# Mutating a helical minibinder against LptC

The starting design was a 63-residue minibinder with two helices joined by a loop, and it had no well-defined position on its target, the lipopolysaccharide export protein LptC. Nothing here was measured: every structure and every statement about affinity is a prediction.

Target sequence: MNRYIKWLVALAIGYALWSYWAAPHSGIQDSTDYQVVDGVHHSDQFMMTNLAPYAGEFRVLSKENYNLGREAELSPVDFALGWDRMADPAVYKQLSIRQSNRWYYWRYENAPPIPVNEISSQSANTHLIPATKAIAKQLAQIDQDNLIYLKGQLVEVKAQDGWTWRSSLSREDTGNGACELMLVEEVRVISKS

Starting binder: LTEKELEIIERNMDKFADAIFEVLDNLKKSDLSGKERFRIFQIKYKSKFEEFLDDVFRELEAV

Folding the sequences together gives this model.
């Protein structure tokens, strides 16, 4: 097959897949309800081990849906979460916050609204694994600026082929450091703004 | 584009296209259902495309 024909076919496949995935409700995916055996959550594809309990009230600073790949099968959505001063609209709205490739980024124009170390220590990018299909639907309906309650577990995920995905347990990294990977067992919207 | 930049893009596009056809061939040989094959293909396609983009940007930055 000609080199350029191979390229065209591969790109045409991507266009077709993009058209299939670019539905107005991107981020809504079928989730697997996980069975729990001796504190281990599992399905036919994955096993999850609890590393630490994780709960709190958080401001959703940014939301990014993911619908392609093994990571998206587990975690259809990331939230950039803020707490304490970073949950205050008078503070976080002074930052440009975005997400890409399972990371979050922030920047300021002239001066930071609060010390840079407080921005870093009071916000995080969290990969959300819904524990049930009902939780997945709730997460899909949550938007930027919502104040929410989350409860669940930071986890390590293993697949049968040896692939692993492990939550950070430390906030010492800044910028593009490690992110939390959370199995979400409960979610509530406290306030829409 | 320079000739060097074009070579980087073309070589990585060859690698990507060949990888996608390899995935298709491997799935044809599997005993998986059509639904499972489609789901695995979606996962693999995105993974290979992201690898392609990462490689291209990394190599272009080094020029």
């Amino acid at each position: 097959m000609n080199r350029y024909i191979k390229w065209l076919v591969a790109l045409a496949i991507g266009y077709a897949l993009w058209s299939y995935w670019a539905a107005p409700h991107s981020g809504i995916q079928d989730s697997t309800d996980y069975q729990v055996v001796d504190g281990v959550h599992h399905s036919d594809q994955f096993m999850m081990t609890n590393l630490a309990p994780y709960a709190g009230e958080f401001r959703v600073l940014s939301k990014e849906n993911y619908n392609l790949g093994r990571e998206a099968e587990l975690s259809p959505v990331d939230f950039a979460l803020g707490w304490d001063r970073m949950a205050d609209p008078a503070v976080y709205k002074q930052l440009s916050i975005r997400q890409s490739n399972r990371w979050y980024y922030w920047r300021y124009e002239n001066a930071p609204p609060i010390p840079v170390n407080e921005i870093s220590s009071q916000s995080a990018n969290t990969h959300l694994i819904p524990a049930t299909k009902a939780i997945a639907k709730q997460l899909a309906q949550i938007d930027q600026d919502n104040l929410i309650y989350l409860k669940g577990q930071l986890v390590e995920v293993k697949a049968q082929d040896g692939w692993t995905w492990r939550s950070s347990l430390s906030r010492e990294d800044t910028g593009n450091g490690a992110c939390e990977l959370m199995l979400v067992e409960e979610v509530r919207v406290i306030s829409k703004s | 584009l320079t000739e060097k930049e074009l070579e980087i893009i073309e070589r990585n596009m060859d690698k990507f296209a060949d990888a996608i056809f390899e995935v298709l061939d491997n799935l044809k040989k599997s005993d998986l259902s059509g639904k499972e094959r489609f789901r695995i293909f979606q996962i693999k396609y995105k993974s290979k495309f992201e690898e392609f983009l990462d490689d291209v940007f990394r190599e272009l930055e080094a020029v």

Each design was compared with its parent, the best design up to that point. Mutated residues always belong to the binder.

## Design 1: valine in place of Asp14

Asp14, in the first helix, had no known partners in the unplaced parent. Scored against the target, the valine variant showed a predicted loss in affinity. It too lacked a reliable pose, so contacts could not explain the difference, and the parent was kept.

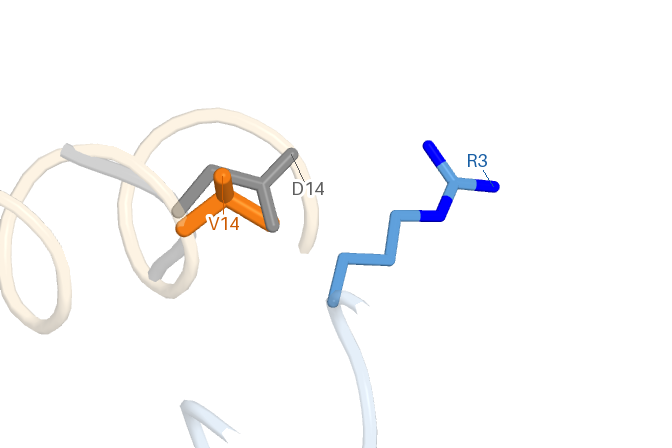
Valine in place of Asp14 near target Arg3, with the old binder overlaid on the new pose (old side chain gray, new orange, target residues blue). The close-ups each come from a single predicted structure, whose polar contacts are dashed; the text goes by what most predictions agree on, which may be fewer bonds.

## Design 2: glutamate in place of Lys35, leucine in place of Ile40

Neither of these second-helix residues had defined contacts. Together the mutations tended to improve predicted binding, and this design became the parent. Glu35 found no lasting partner, while Leu40 grazed target Arg59 and Pro89. Such light contact explained little, and neither mutation could be credited alone.

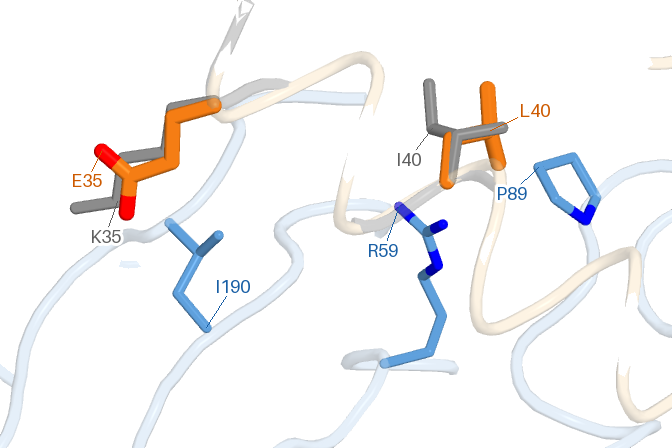
Leucine in place of Ile40 and glutamate in place of Lys35 with target Arg59, Pro89 and Ile190, the old binder overlaid on the new pose.

## Design 3: tyrosine in place of Asp14

Asp14 now formed a salt bridge with target Arg3, and both packed against and hydrogen-bonded to target Trp7. Tyrosine likely made the binder looser and was dropped. The pose became uncertain, plausibly because a bulky, neutral ring could not replace a compact carboxylate beside arginine.

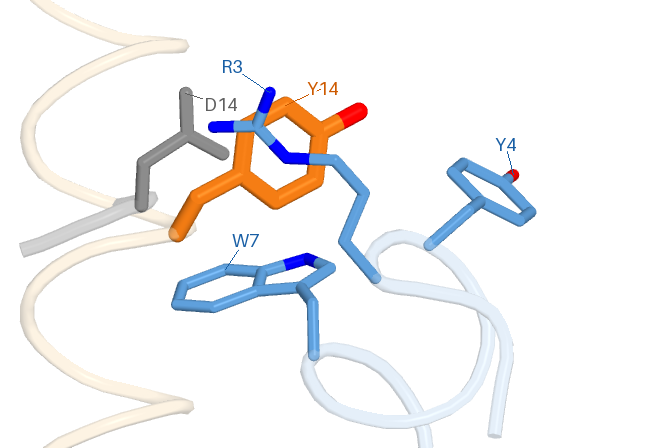
Tyrosine in place of Asp14 beside target Arg3, Tyr4 and Trp7.

## Design 4: serine in place of Ala17, lysine in place of Phe38, alanine in place of Ser47

Ala17 rested on target Lys6 and Trp7. On the second helix, Phe38 lay against target Leu17 and Tyr20, and Ser47 brushed target Arg85, Asp88 and Val91. The variant showed a computed loss in affinity and was set aside. No dependable pose remained. A charged lysine facing that hydrophobic patch was a reasonable suspect, though it was not tested alone.

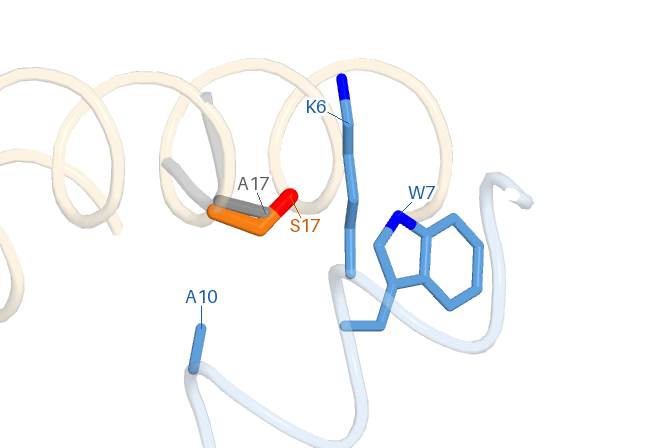
Serine in place of Ala17 with target Lys6, Trp7 and Ala10, the variant overlaid on the earlier pose.

## Design 5: arginine in place of Tyr45

Tyr45, in the second helix, packed against target Ile13, Gly14 and Leu17 and hydrogen-bonded to the backbone of target Ala10 and Gly14. Arginine tended to worsen modelled binding, and the parent stood. The binder lost its defined placement. Glycine leaves room for a flat ring to lie close to a helix, a fit that a flexible, charged chain probably could not reproduce.

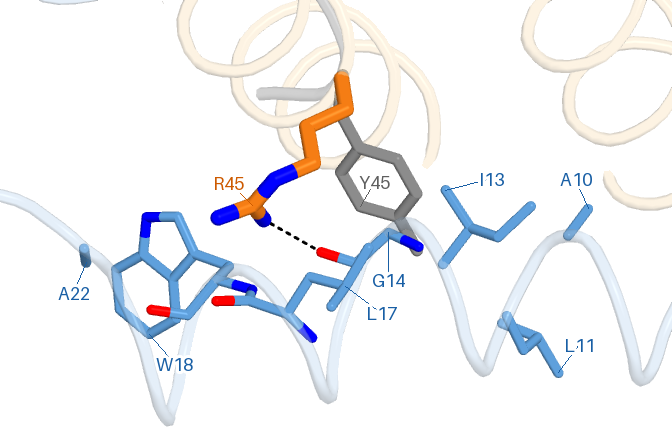
Arginine in place of Tyr45 among target Ala10, Leu11, Ile13, Gly14, Leu17, Trp18 and Ala22.

## Design 6: tyrosine in place of Asp14, glutamate in place of Asp18

Asp14 engaged target Arg3 and Trp7, while Asp18, a turn along, paired with target Lys6. The mutations likely made a much looser binder and were rejected. The pose was unresolved. Since the drop exceeded that from tyrosine alone, the longer acid at position 18 may have added to the cost.

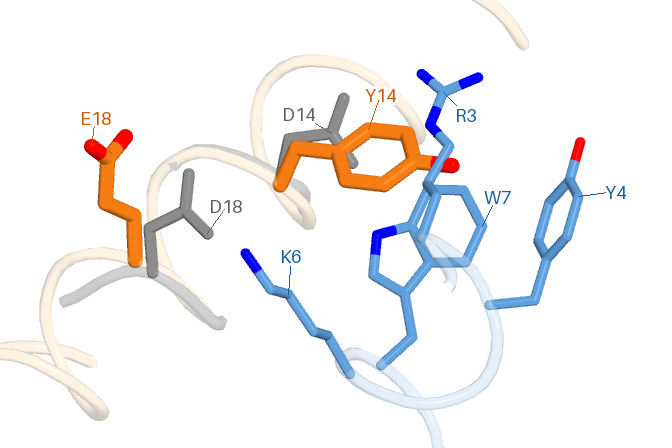
Tyrosine in place of Asp14 and glutamate in place of Asp18 with target Arg3, Tyr4, Lys6 and Trp7, overlaid on the earlier pose.

## Design 7: serine in place of Ala17, arginine in place of Lys44

Ala17 touched target Lys6 and Trp7, and Lys44, in the second helix, formed a salt bridge with target Asp88. This variant showed a predicted gain in affinity and became the parent.

Ser17 kept alanine's contacts, while Arg44 retained the bridge and also packed against Asp88, perhaps through its broader guanidinium group. Binder Glu35 reached target Ile190, binder Glu36 paired with target Arg59, and binder Arg39 met target Leu147. Binder Ile43 lost its packing on target Ala87, Asp88 and Leu147. The second helix seemed to have resettled, though neither mutation was isolated as the cause.

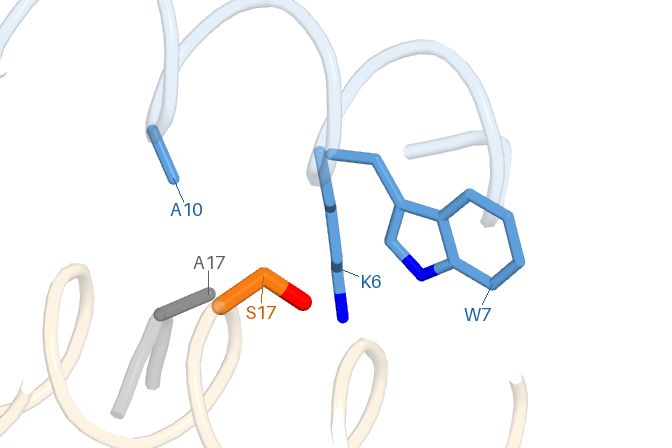
Serine in place of Ala17 beside target Lys6, Trp7 and Ala10.

## Design 8: arginine in place of Glu35, glutamine in place of Phe38, tyrosine in place of Leu40

Glu35 lay against target Ile190, Phe38 against target Leu17 and Tyr20, and Leu40 against target Asp88 and Pro89. The combination tended to worsen predicted binding greatly and was discarded. No reliable pose emerged. Charge reversal, loss of a hydrophobic ring and added bulk could each have contributed.

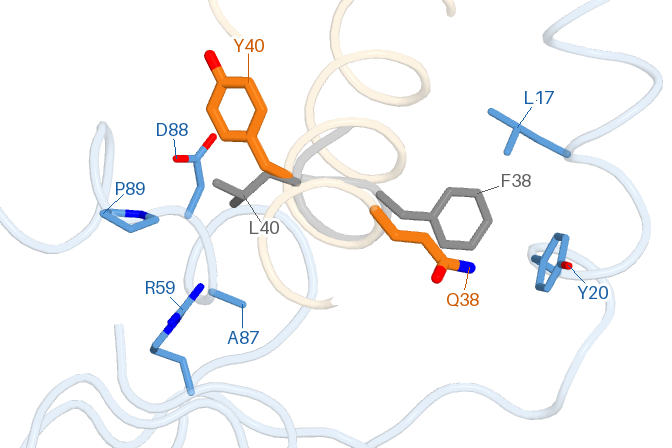
Tyrosine in place of Leu40 and glutamine in place of Phe38 with target Leu17, Tyr20, Arg59, Ala87, Asp88 and Pro89, overlaid on the earlier pose.

## Design 9: tryptophan in place of Glu10 and Arg11, tyrosine in place of Asp14

On the first helix, Glu10 and Asp14 both paired with target Arg3 and touched target Trp7, while Arg11 only skimmed Arg3. The aromatic replacements were expected to bind far more loosely and were not retained. Placement became uncertain, probably because large rings crowded the site and left Arg3 without its acidic partners.

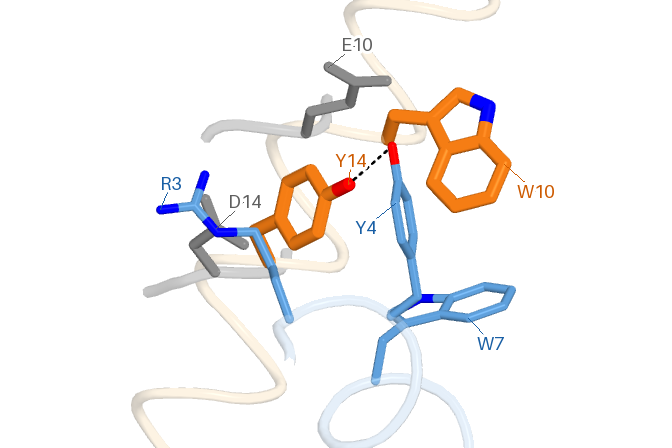
Tyrosine in place of Asp14 and tryptophan in place of Glu10 near target Arg3, Tyr4 and Trp7.

## Design 10: histidine in place of Arg39, phenylalanine in place of Ile43

Arg39 formed a salt bridge with target Glu57 and packed on target Leu147 and Ile190. Ile43 lightly touched target Asp84, Arg85, Ala87 and Asp88. The variant showed a modelled loss in affinity, so the parent remained.

The binder shifted, and neither new residue held a contact. Binder Gln42 gained a hydrogen bond to target Trp21, but binder Glu35 and Glu36 lost their hold on target Ile190, Arg59 and Ser191. The shorter, mostly neutral histidine may have been unable to maintain the bridge.

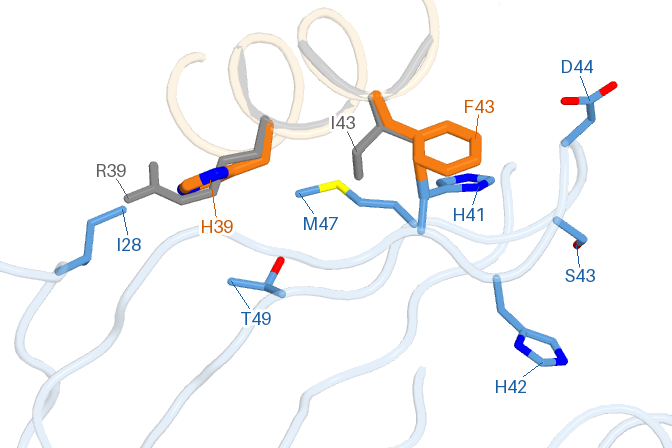
Histidine in place of Arg39 and phenylalanine in place of Ile43 with target Ile28, His41, His42, Ser43, Asp44, Met47 and Thr49, the old binder overlaid on the new pose.

## Design 11: glutamine in place of Leu40, glutamate in place of Arg44

Leu40 packed on target Asp88 and Pro89, and Arg44 paired with that same aspartate. These mutations tended to weaken computed binding and were dropped. Neither replacement kept a partner, and the pose moved, again bringing binder Gln42 to target Trp21 and detaching binder Glu35 and Glu36. Repulsion between Glu44 and target Asp88 was a plausible contributor.

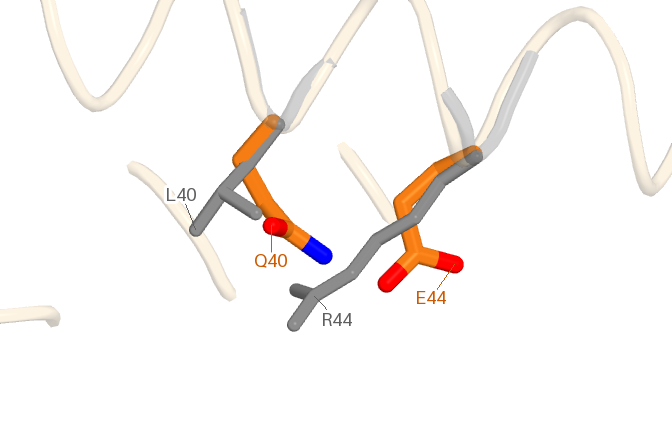
Glutamine in place of Leu40 and glutamate in place of Arg44, the old binder overlaid on the new pose, with no target residue near enough to draw.

## Design 12: alanine in place of Ser47

Ser47 packed against target Arg85 and hydrogen-bonded to it. Alanine likely made the binder tighter and was carried forward. Ala47 preserved the packing without the hydrogen bond. That bond may have been worth little in competition with water, and alanine favors a helix more than serine does. The result also made this mutation an unlikely culprit in design 4.

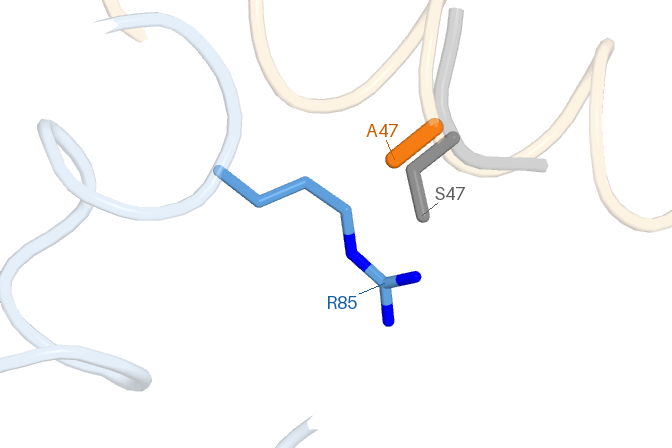
Alanine in place of Ser47 beside target Arg85.

## Design 13: tyrosine in place of Leu32, leucine in place of Gln42, glutamine in place of Lys48

Leu32, in the loop, just reached target Ser193. On the second helix, Gln42 lay against target Leu17 and Tyr20, and Lys48 had no persistent partner. The variant showed a predicted gain in affinity and became the parent.

Tyr32 packed on target Pro89, Leu42 kept glutamine's partners, and Gln48 stayed free. Binder Ile43 settled against target Asp84 and Arg85, while binder Arg39 left target Leu147 and binder Glu51 lost a salt bridge to target Arg85. A ring against proline and leucine on a hydrophobic patch were both credible benefits, but could not be separated.

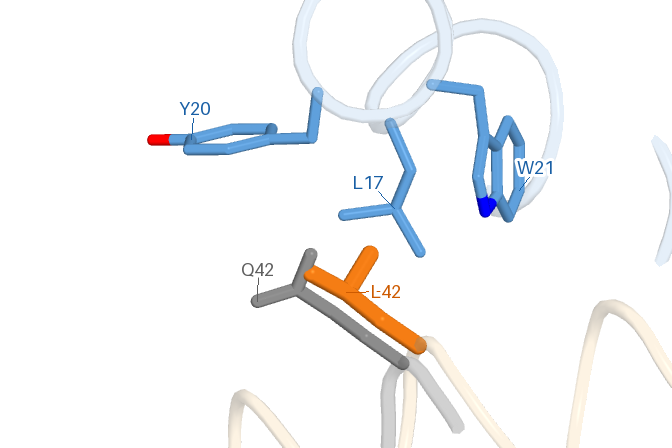
Leucine in place of Gln42 beside target Leu17, Tyr20 and Trp21.

## Design 14: asparagine in place of Glu36

Glu36, early in the second helix, paired with target Arg59, and packed against and hydrogen-bonded to target Ser191. Asparagine tended to worsen modelled binding sharply and was rejected. The complex lost its defined arrangement, suggesting that this anchor needed glutamate's charge, its reach, or both.

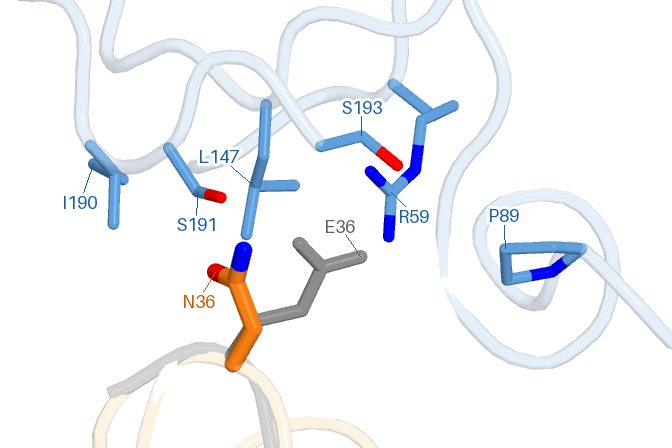
Asparagine in place of Glu36 with target Arg59, Pro89, Leu147, Ile190, Ser191 and Ser193, overlaid on the earlier pose.

## Design 15: valine in place of Ser17, aspartate in place of Glu36, arginine in place of Tyr45

Ser17 touched target Lys6 and Trp7, and Glu36 held target Arg59 and Ser191. Tyr45 retained its backbone hydrogen bonds and lay on target Ile13, Gly14 and Trp21. The mutations likely made a far looser binder and were discarded. No trustworthy pose was found. Arginine at position 45 had already fared poorly alone, so this design could not show whether a shorter acid would serve at position 36.

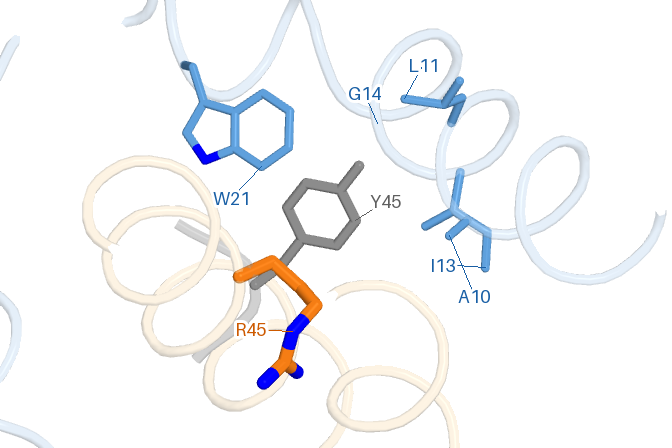
Arginine in place of Tyr45 with target Ala10, Leu11, Ile13, Gly14 and Trp21, overlaid on the earlier pose.

## Design 16: lysine in place of Glu3, glutamine in place of Glu59

These glutamates, near opposite ends of the binder, had no lasting contact with LptC. The variant showed a computed gain in affinity and became the parent. Both replacements also stayed clear of the target. Binder Leu42 gained a backbone hydrogen bond to target Trp21, and binder Glu35 left target Ile190. The contacts offered no direct explanation, though reduced negative charge may have mattered.

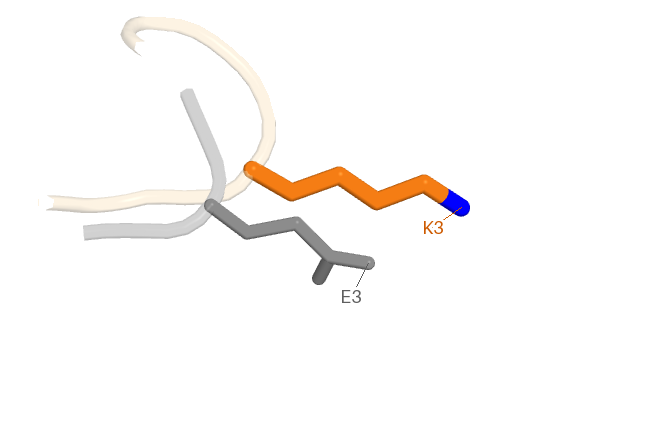
Lysine in place of Glu3, with no target residue near enough to draw.

## Design 17: glutamate in place of Asp18, valine in place of Tyr45

Asp18 paired with target Lys6, while Tyr45 lay across target Ile13, Gly14 and Trp21 and bonded to the target's backbone. The mutations tended to worsen predicted binding greatly, and the parent was kept.

Glu18 lost the bridge, and Val45 packed on target Ile13 and Leu17 without hydrogen bonding. As the binder shifted, its Glu35 regained target Ile190 and its Lys46 paired with target Asp84. However, binder Glu10, Met13 and Asp14 lost contacts with target Trp7, Leu11 and Arg3, respectively. Either mutation might have unseated the first helix.

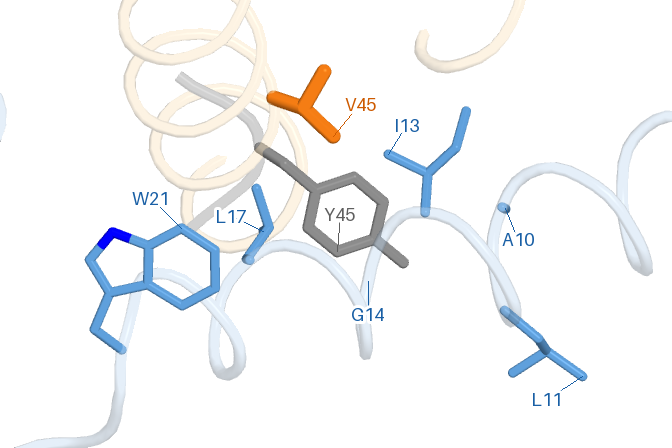
Valine in place of Tyr45 among target Ala10, Leu11, Ile13, Gly14, Leu17 and Trp21.

## Design 18: phenylalanine in place of Ser33, glutamine in place of Tyr45

Ser33, in the loop, grazed target Ser191, and Tyr45 held its seat over target Gly14. The pair likely made the binder much looser and was dropped. The pose could not be established. Glutamine can hydrogen-bond but lacks a ring, which probably mattered, although bulk at position 33 may also have interfered.

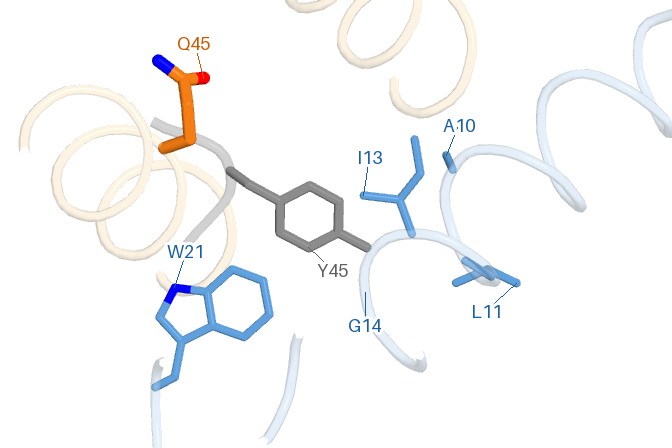
Glutamine in place of Tyr45 with target Ala10, Leu11, Ile13, Gly14 and Trp21, overlaid on the earlier pose.

## The overall best design

Design 16 was the best, with a confidently modelled interface and far better predicted binding than the start. It carried the mutations of designs 2, 7, 12, 13 and 16.

Final binder: LTKKELEIIERNMDKFSDAIFEVLDNLKKSDYSGEERFRLFLIRYKAQFEEFLDDVFRQLEAV

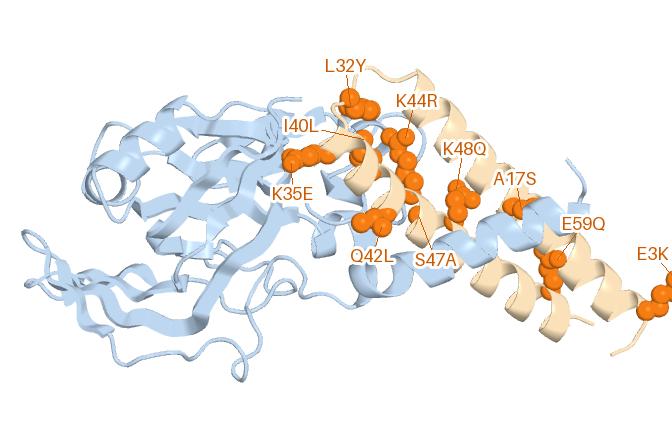
The final complex, with the target pale blue, the binder pale orange and side chains that differ from the start as orange spheres.

## What LptC wants from a binder

The predictions favored a hydrophobic face against the target's N-terminal helix. Binder Met13, Phe16, Ile20, Phe21, Phe38, Phe41 and Leu42 covered it from target Met1 to Trp21, with a small residue at binder position 17. Binder Tyr45 supplied both a ring over target Gly14 and backbone hydrogen bonds, and every design replacing it fared worse.

Around that face, the predictions favored matched charges. Binder Glu10 and Asp14 met target Arg3, and binder Asp18 met target Lys6. On the second helix, Glu36 paired with target Arg59, Arg39 with target Glu57, and Arg44 with target Asp88. Alanine suited binder position 47 beside target Arg85, and binder Tyr32 added packing on target Pro89.

Single mutations argued against valine or tyrosine at binder position 14, asparagine at 36 and arginine at 45. Combined mutations suggested, less firmly, avoiding a longer acid at 18, polar residues at 38, and the loss of positive charge at 39 or 44.